# Substitutions in a minibinder against a bacterial cupin domain protein

The target was a bacterial cupin domain protein (a modular protein, of which this may be one domain).

Target sequence: MAKKKTNLKSKTKTRRLKPPSRAGRAVWKRTASPAALQYIPWSSVPLEELNPLLQRQMVWGQEIMLARVLLKKGCIVPEHSHHNEQLTYIVEGALKFWIDGREIVVRAGETLCIPSNMPHKAEALADTVDLDVFCPPRSDWINKTDQYLREKK

Starting binder sequence: NYQEELQKLDAKMQKASDLYNQAGQEGRETGDRRAARRKQRSLQRLVQRDQREYRKVSREMRRELQ

Predicted structure:
Amino acid sequence: MAKKKTNLKSKTKTRRLKPPSRAGRAVWKRTASPAALQYIPWSSVPLEELNPLLQRQMVWGQEIMLARVLLKKGCIVPEHSHHNEQLTYIVEGALKFWIDGREIVVRAGETLCIPSNMPHKAEALADTVDLDVFCPPRSDWINKTDQYLREKK
Amino acid sequence: NYQEELQKLDAKMQKASDLYNQAGQEGRETGDRRAARRKQRSLQRLVQRDQREYRKVSREMRRELQ
């Protein structure tokens, strides 16, 4: 049996040679580009306000998105669906989910894995810091076509 | 190649998911939730079909990397 040769190039070689960023402003690229090592503190990521109770930040690579979502108590994320698999980790506060015919409260330190295409609604039971992982990255968030989360306009 | 095929499937699923969410929003705004849910069920079937293909292509790509 011949060992299968892949056409994948080793990313580690080219990543180590990238030019240094000016003044430590290594900013994560927003389009799908070849993977490069990036340091992205949350303070360097724009905070987007979607409505008065909902803000978010996001970073993404080619395969995975990490989002930091800030919800004020009482914030409603309307029922929606997306093909991205989602892993939710609550840093602070609590989110109540209506999902799969159940009501599930996810509190600080807890996780919820939402399969692709499973509709869900959420409500913040307290001021909440929520980390969401998506695979693949949410194209609707990147392209700002996620109208179900936005104020009118 | 596999990456292009996955990107194409992702775009199709994203379009269907956007339409799903738009229908839900319209149903909430107009109060016609039965029509919205009918559209949503159709769109979920389309996404599920493409998701199965996406998983198949992903498995094939992983096998070729071994």
């Amino acid at each position: 049996m011949a060992k299968k040769k892949t056409n994948l190039k080793s990313k580690t070689k080219t990543r180590r040679l990238k030019p240094p960023s000016r003044a430590g402003r290594a900013v994560w690229k927003r389009t799908a580009s070849p993977a490069a090592l990036q340091y992205i503190p949350w303070s360097s990521v724009p905070l987007e306000e979607l409505n008065p109770l909902l803000q978010r930040q996001m970073v993404w690579g080619q395969e995975i998105m990490l989002a930091r979502v800030l919800l004020k108590k009482g914030c409603i994320v309307p029922e929606h669906s997306h093909h991205n698999e989602q892993l939710t980790y609550i840093v602070e506060g609590a989110l109540k989910f209506w999902i799969d015919g159940r009501e599930i409260v996810v509190r600080a330190g807890e996780t919820l894995c939402i399969p692709s295409n499973m509709p869900h609604k959420a409500e913040a039971l307290a001021d909440t810091v929520d980390l969401d992982v998506f695979c693949p990255p949410r194209s609707d968030w990147i392209n700002k076509t996620d109208q179900y989360l936005r104020e009118k306009k | 190649n596999y990456q292009e095929e996955l990107q194409k499937l992702d775009a199709k699923m994203q379009k269907a998911s956007d339409l799903y969410n738009q229908a839900g929003q319209e149903g909430r705004e107009t109060g016609d939730r039965r029509a919205a849910r009918r559209k949503q069920r159709s769109l979920q079937r389309l996404v599920q079909r493409d998701q199965r293909e996406y998983r198949k292509v992903s498995r094939e790509m992983r096998r070729e990397l071994q």

All structures and binding effects here were computed rather than measured, and could be mistaken.

Step 1. Under Asp10Arg, the predicted interface became far weaker than that of the template, the best design so far (here the starting binder). Asp10, in the binder's first helix, had hydrogen-bonded to target His83, whereas the variant found no reliable placement. A long, positive side chain probably could not replace a short hydrogen-bond acceptor there. Asp10 stayed.

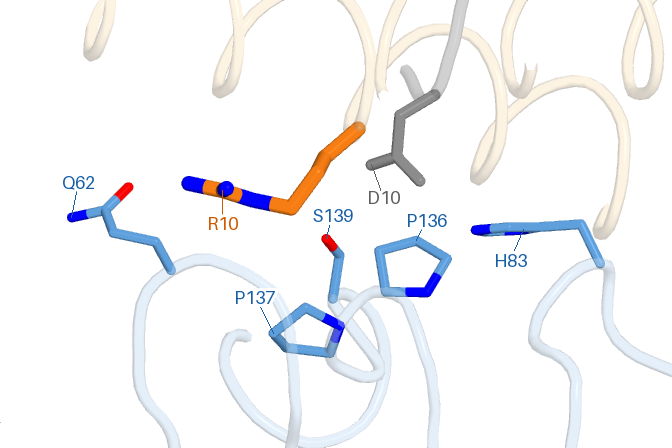
Asp10Arg near target Gln62, His83, Pro136, Pro137 and Ser139, with the old side chain gray, the new one orange and target residues blue. These views use one predicted model apiece and draw its polar contacts as dashes; the text goes by what most predictions agree on, which may be fewer bonds.

Step 2. With Glu64His, the binder's modelled hold on the target was essentially unchanged. Position 64 lay near the end of the second helix, and neither glutamate nor histidine made lasting contact with the target, which probably explained the indifference. The template was kept.

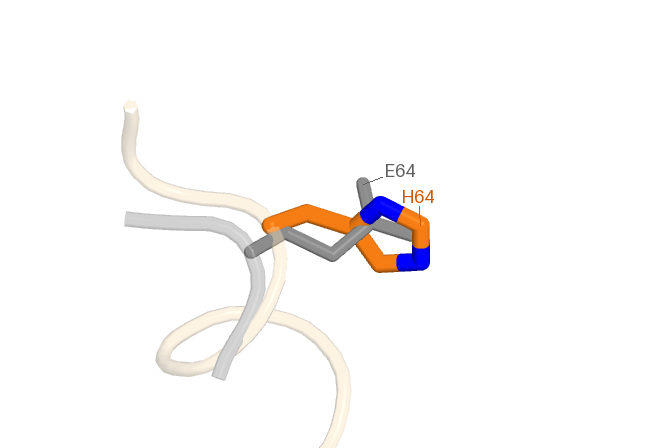
Glu64His, with the old binder laid onto the new pose and no target residue close enough to draw.

Step 3. Asp18Thr left predicted affinity about level with the template. In the first helix, Asp18 had sat close to the similarly negative target Asp140, while the neutral threonine only grazed target Thr145. Removing a like-charge pairing can help, but this one apparently cost little. Threonine was not adopted.

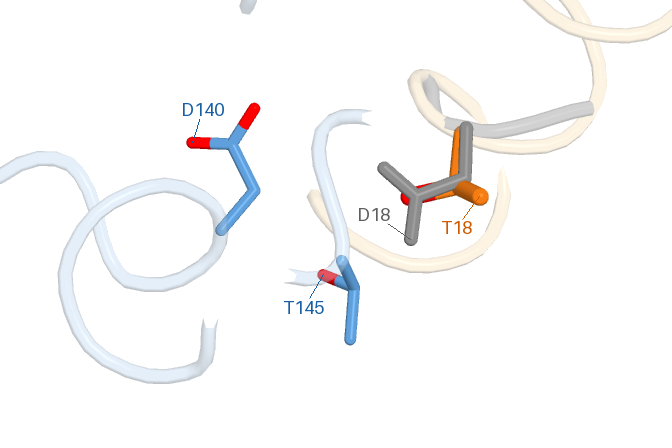
Asp18Thr beside target Asp140 and Thr145.

Step 4. The Asp18Tyr variant was expected to keep roughly the template's affinity. The ring rested against target Thr145, and hydrogen bonds appeared from binder Asp10 to target Ser139 and from the binder's Gln44 backbone to target Asn117. These additions brought no clear benefit, so position 18 seemed tolerant of small and large side chains alike. Asp18 remained.

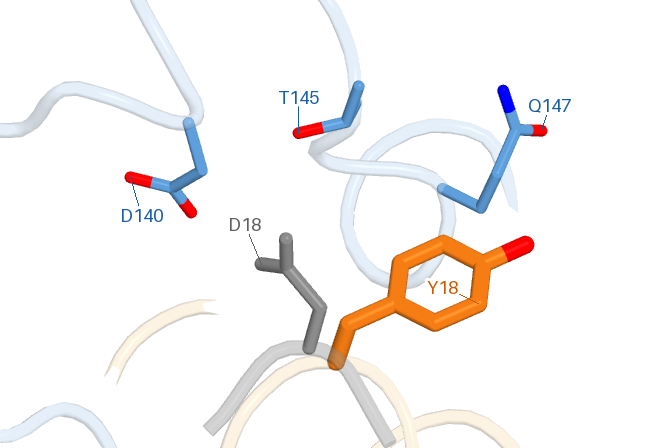
Asp18Tyr with target Asp140, Thr145 and Gln147.

Step 5. Carrying Asn21His, Gln51Leu and Leu65Ala, the binder was severely impaired in predicted binding. Asn21, in the first helix, had lain against target His80 and Tyr148 and hydrogen-bonded to the Ser81 backbone. In the second helix, Gln51 had brushed target His83, Ser116 and Asn117, while Leu65 had no regular partner. The variant had no dependable pose. Losing the fit of Asn21 was a plausible cause, but it was not isolated, and the set was dropped.

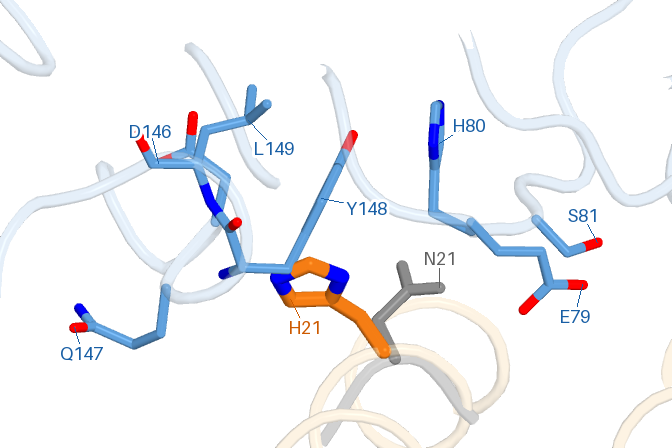
Asn21His near target His80, Ser81 and Tyr148, with the variant laid onto the earlier design's pose.

Step 6. Arg28Ala, modelled against the target, gave no real change in affinity. Arg28, late in the first helix, had only skimmed target Pro78, Glu79 and Tyr148. Alanine gave up those contacts, while binder Asp10 gained a hydrogen bond to target Ser139. The arginine seemed to contribute little in this template, which was left unchanged.

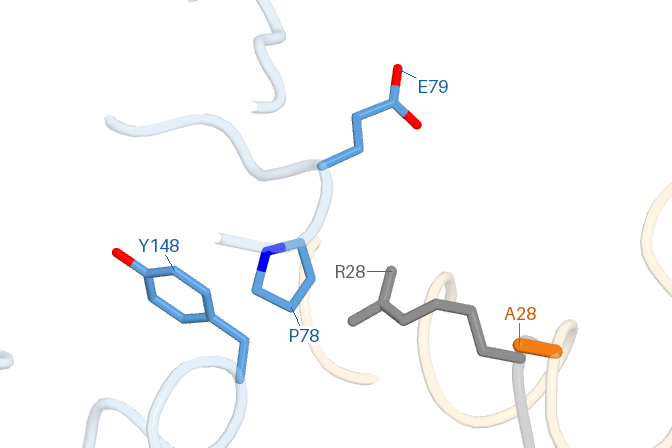
Arg28Ala with target Pro78, Glu79 and Tyr148.

Step 7. Under Met13Ile, Gln51Glu and Glu64Asp, the computed interface became much weaker. Met13, in the first helix, had leaned on target His83, Gln51 had lain at the edge of the same patch, and Glu64 had been out of contact. No convincing pose emerged. Branched isoleucine might have fitted poorly, or a new negative charge at 51 might have been unwelcome, but the causes could not be separated. None was retained.

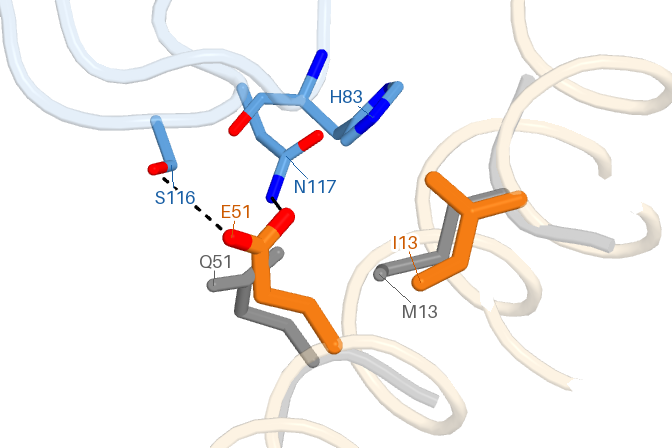
Gln51Glu and Met13Ile around target His83, Ser116 and Asn117.

Step 8. With Gln40His, Gln44Met and Glu64Tyr, all in the second helix, the predicted hold stayed about the same. Position 40 lost its faint contact with target Glu79, and position 64 still had no partner. Methionine lay against target Asn117, whose backbone Gln44 had hydrogen-bonded. The pose shifted, and binder Asp10 bonded to target Ser139. The Gln44 bond thus looked replaceable, at least in this combination, but the template stood.

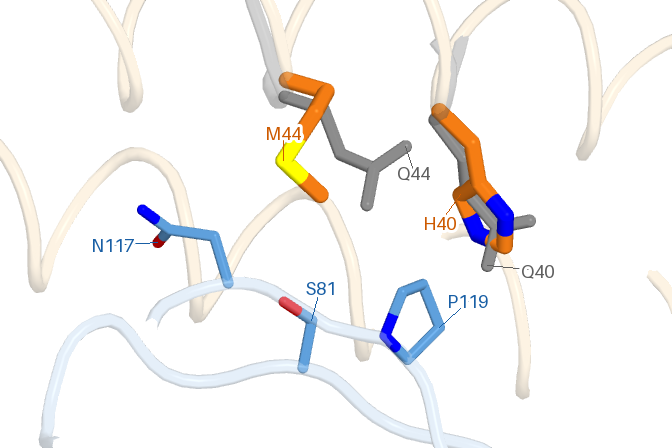
Gln44Met and Gln40His near target Ser81, Asn117 and Pro119, with the old binder laid onto the new pose.

Step 9. Gln14Leu roughly preserved the template's computed affinity. Gln14, in the first helix, had nestled against target His83, Ser139 and Asp140, and leucine kept only Asp140. Elsewhere, binder Asp10 met target Trp28 and bonded to Ser139, binder Tyr54 bonded to target Arg30, and binder Asp18 no longer sat near Asp140. Gains and losses may have cancelled, and leucine was not taken forward.

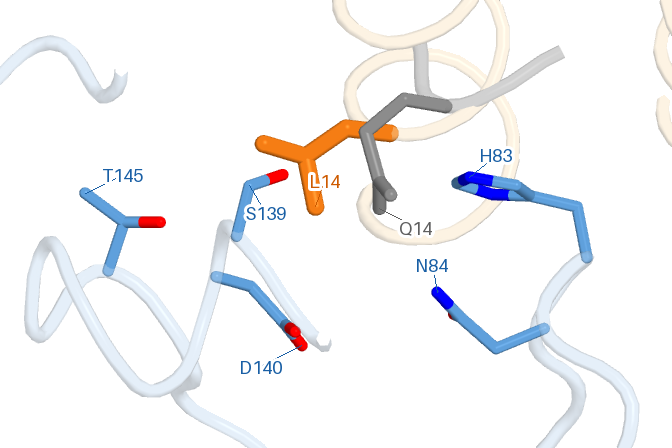
Gln14Leu with target His83, Ser139 and Asp140.

Step 10. The variant with Asn21Arg, Gln44Phe and Leu65Val was predicted to lose a great deal of affinity, and it could not be placed reliably. Bulkier residues had replaced both Asn21 and Gln44, the partners of the target backbone at Ser81 and Asn117, while Leu65 had been out of contact. As in step 5, a larger residue at 21 accompanied the loss, suggesting limited room without proving it. The set was discarded.

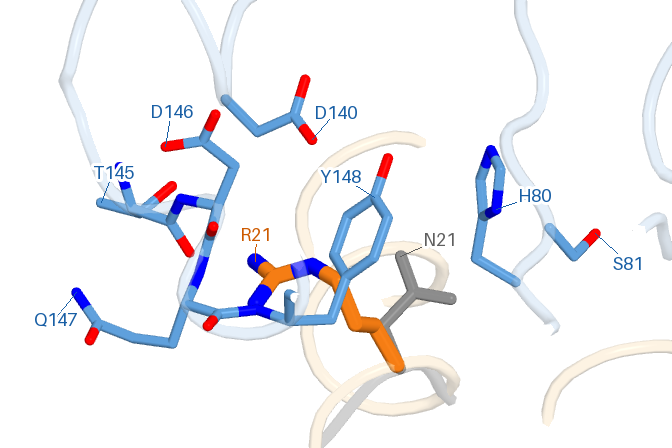
Asn21Arg near target His80, Ser81 and Tyr148, with the variant laid onto the earlier design's pose.

Step 11. Carrying Gln3Arg, the binder was improved in predicted binding. Gln3, at the start of the first helix, had made no lasting contact, but arginine formed a salt bridge with target Glu63. Its length and positive charge probably let it extend the interface to this acidic loop residue. The variant became the template.

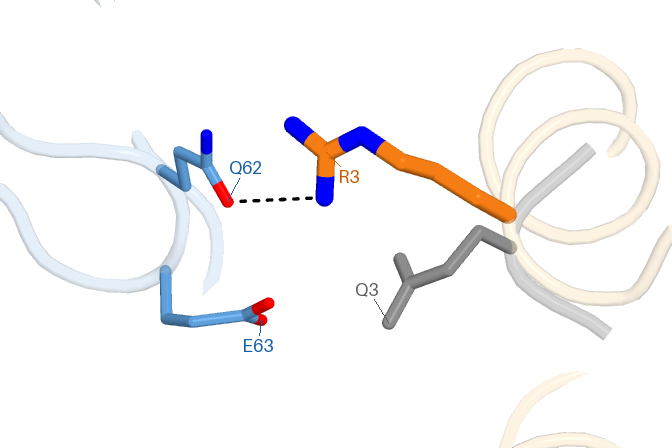
Gln3Arg with target Gln62 and Glu63.

Step 12. Val47Ile, set against the target, showed a loss in computed affinity. Valine, in the second helix, had sat against target Asn117, whereas isoleucine made only glancing contact with it and His83. Binder Tyr20 also lost its hydrogen bond to target Glu79 and its packing against His80 and Pro119. Even one extra carbon may have disturbed how the helices sat, so Val47 stayed.

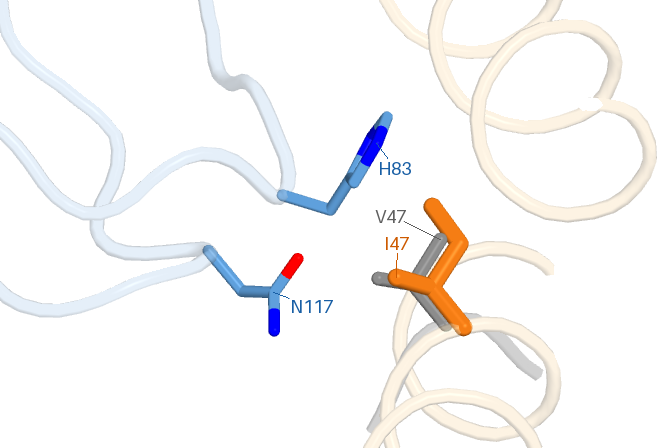
Val47Ile with target His83 and Asn117.

Step 13. Under Val47Tyr, the modelled interface became far weaker. Valine's contact with target Asn117 gave way to a complex with no trustworthy pose. Together with the isoleucine result, this suggested a tight space in which a large ring was more disruptive than a small extension. Valine was again kept.

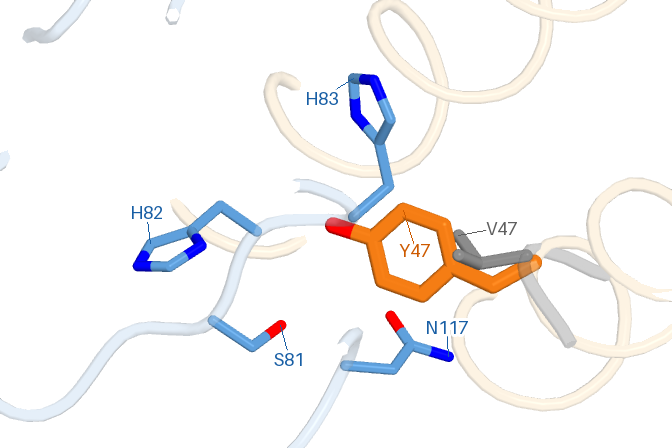
Val47Tyr among target Ser81, His82, His83 and Asn117.

Step 14. With Ser17Asp, the predicted hold tightened. Serine, midway along the first helix, had hardly reached target Ser81, His82 and His83. Aspartate settled against both histidines and hydrogen-bonded to the backbone and side chain of His83. A carboxylate accepts hydrogen bonds well, which probably outweighed binder Tyr20 losing target Glu79 and Pro119. Asp17 joined Arg3 in the template.

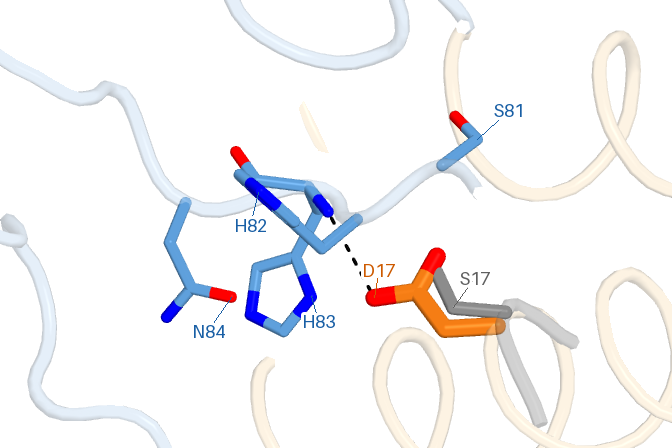
Ser17Asp with target Ser81, His82, His83 and Asn84.

Step 15. Met13Asn diminished the expected affinity. Both side chains touched target His83. Binder Gln51 lost a hydrogen bond it had in this template to target Asn117, although binder Tyr20 regained Glu79 and Pro119, and Val47 regained Asn117. These mixed changes did not clearly explain the result, but a long, flexible, nonpolar methionine may have covered the histidine ring better. Met13 was retained.

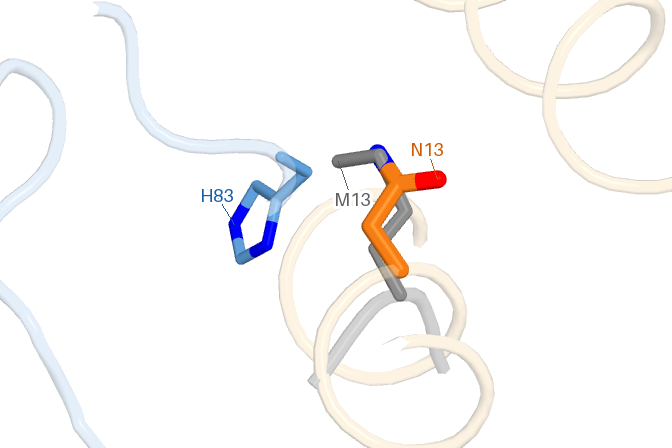
Met13Asn beside target His83.

Step 16. The Gln14Arg variant was predicted to lose affinity. Glutamine had by now been hydrogen-bonded to target Ser139. Arginine gave this up, still touched His83, bonded to Asn84 and formed a salt bridge with Asp140, while binder Tyr20 met target Pro119. However, it also approached the positive target Arg138. Since neutral leucine had been tolerated without the Ser139 bond, charge repulsion or bulk seemed the likelier cost. The template was kept.

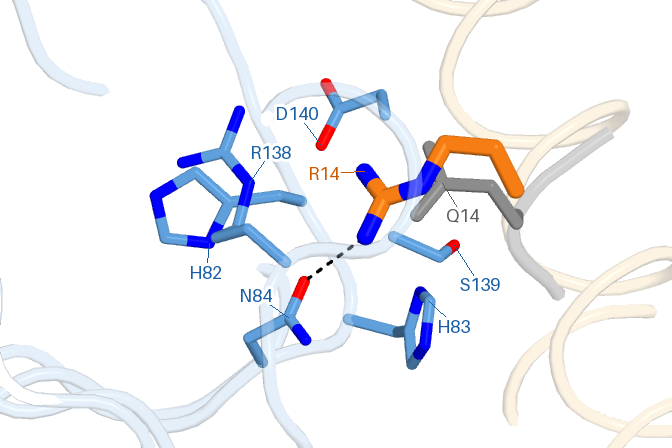
Gln14Arg with target His83, Asn84, Arg138, Ser139 and Asp140.

Step 17. Carrying Arg3Tyr, Tyr20Gln and Arg28His, all in the first helix, the binder was impaired in modelled binding. Arg3, which in this template only brushed target Gln62, and Arg28, which skimmed Pro78 and Glu79, gave way to residues out of contact. Gln20 scarcely met target Ser81, where tyrosine had rested. Binder Asn21 lost target Tyr148, though Asp10 bonded to Ser139 and Gln44 lay against Asn117. Several small losses may have added up, and the set was rejected.

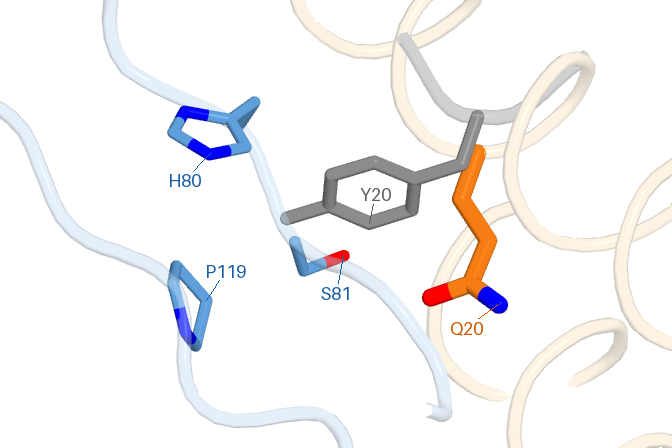
Tyr20Gln with target His80, Ser81 and Pro119.

Step 18. The combination of Gln14Thr, Tyr20Arg and Gln44Leu gave a gain in predicted affinity. Threonine kept the hydrogen bond to target Ser139 and the contact with Asp140, but left His83. Arg20 hydrogen-bonded to target Ser81, which tyrosine had simply touched, and Leu44 traded a backbone bond for packing against target Asn117. Binder Arg3 also engaged target Gln62, Asp10 bonded to Ser139, Asp18 was no longer near Asp140, and Asn21 lost Tyr148. A better overall polar fit was plausible, though no single substitution could be credited. All three entered the template.

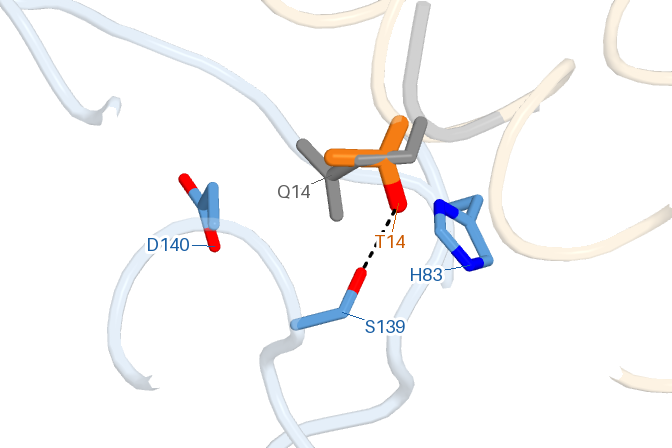
Gln14Thr with target His83, Ser139 and Asp140.

Step 19. Under Asp10Gln, Arg20Ala and Arg28Phe, the computed interface became much weaker. Gln10 abandoned the bonds to target His83 and Ser139, instead touching Pro136 and bonding to the Pro137 backbone. Ala20 lost target Ser81, and Phe28 lost the salt bridge that Arg28 made with Glu79 in this template. Binder Arg3 lost target Gln62 and Asp17 lost its packing against His83, while Asp18 bonded to Thr145 but again neared Asp140. Removing several polar anchors at once probably explained the drop, and the template stood.

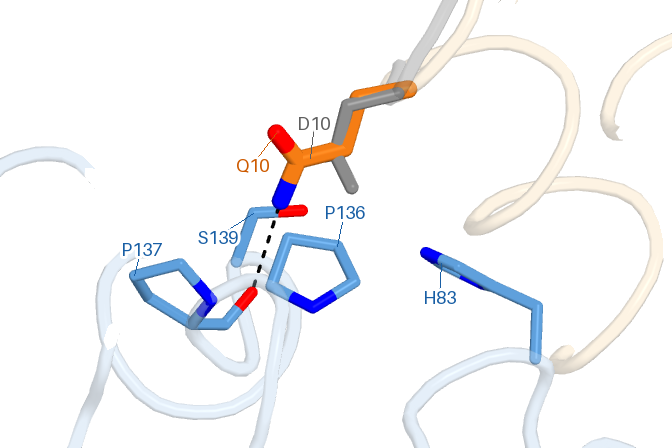
Asp10Gln with target His83, Pro136, Pro137 and Ser139.

The best design overall came from step 18 and carried Gln3Arg, Gln14Thr, Ser17Asp, Tyr20Arg and Gln44Leu. It was predicted to bind far better than the starting binder, with a confidently modelled interface.

Final binder sequence: NYREELQKLDAKMTKADDLRNQAGQEGRETGDRRAARRKQRSLLRLVQRDQREYRKVSREMRRELQ

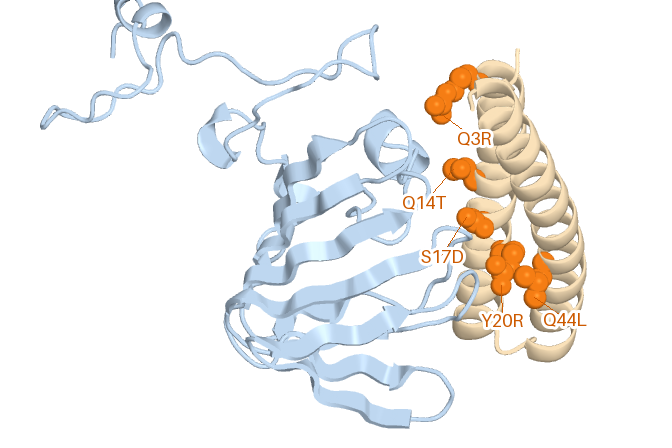
The whole final complex, with the target pale blue, the binder pale orange and the side chains that differ from the start as orange spheres.

The predictions favored a binder built around the target loop from Glu79 to His83. They preferred short acidic side chains at binder positions 10 and 17, both bonding to His83, with methionine at 13 against the same residue. Asn21 bonded to the target's Ser81 backbone, and Gln51 to His83, Ser116 and Asn117. Both looked worth keeping, although they were changed only in combinations.

Around this core, the predictions favored arginine at binder position 3, within reach of target Gln62 and Glu63, and a small valine at 47. A neutral residue suited 14, near target Ser139 and Asp140. Thr14, Arg20 at target Ser81 and Leu44 against target Asn117 were supported only as a group. Arg28 ended up paired with target Glu79 but had been dispensable earlier, and positions 18 and 64 offered little. The changes to avoid, on these predictions, were arginine at 10 or 14, asparagine at 13, added bulk at 47 and probably at 21, and stripping several polar contacts together.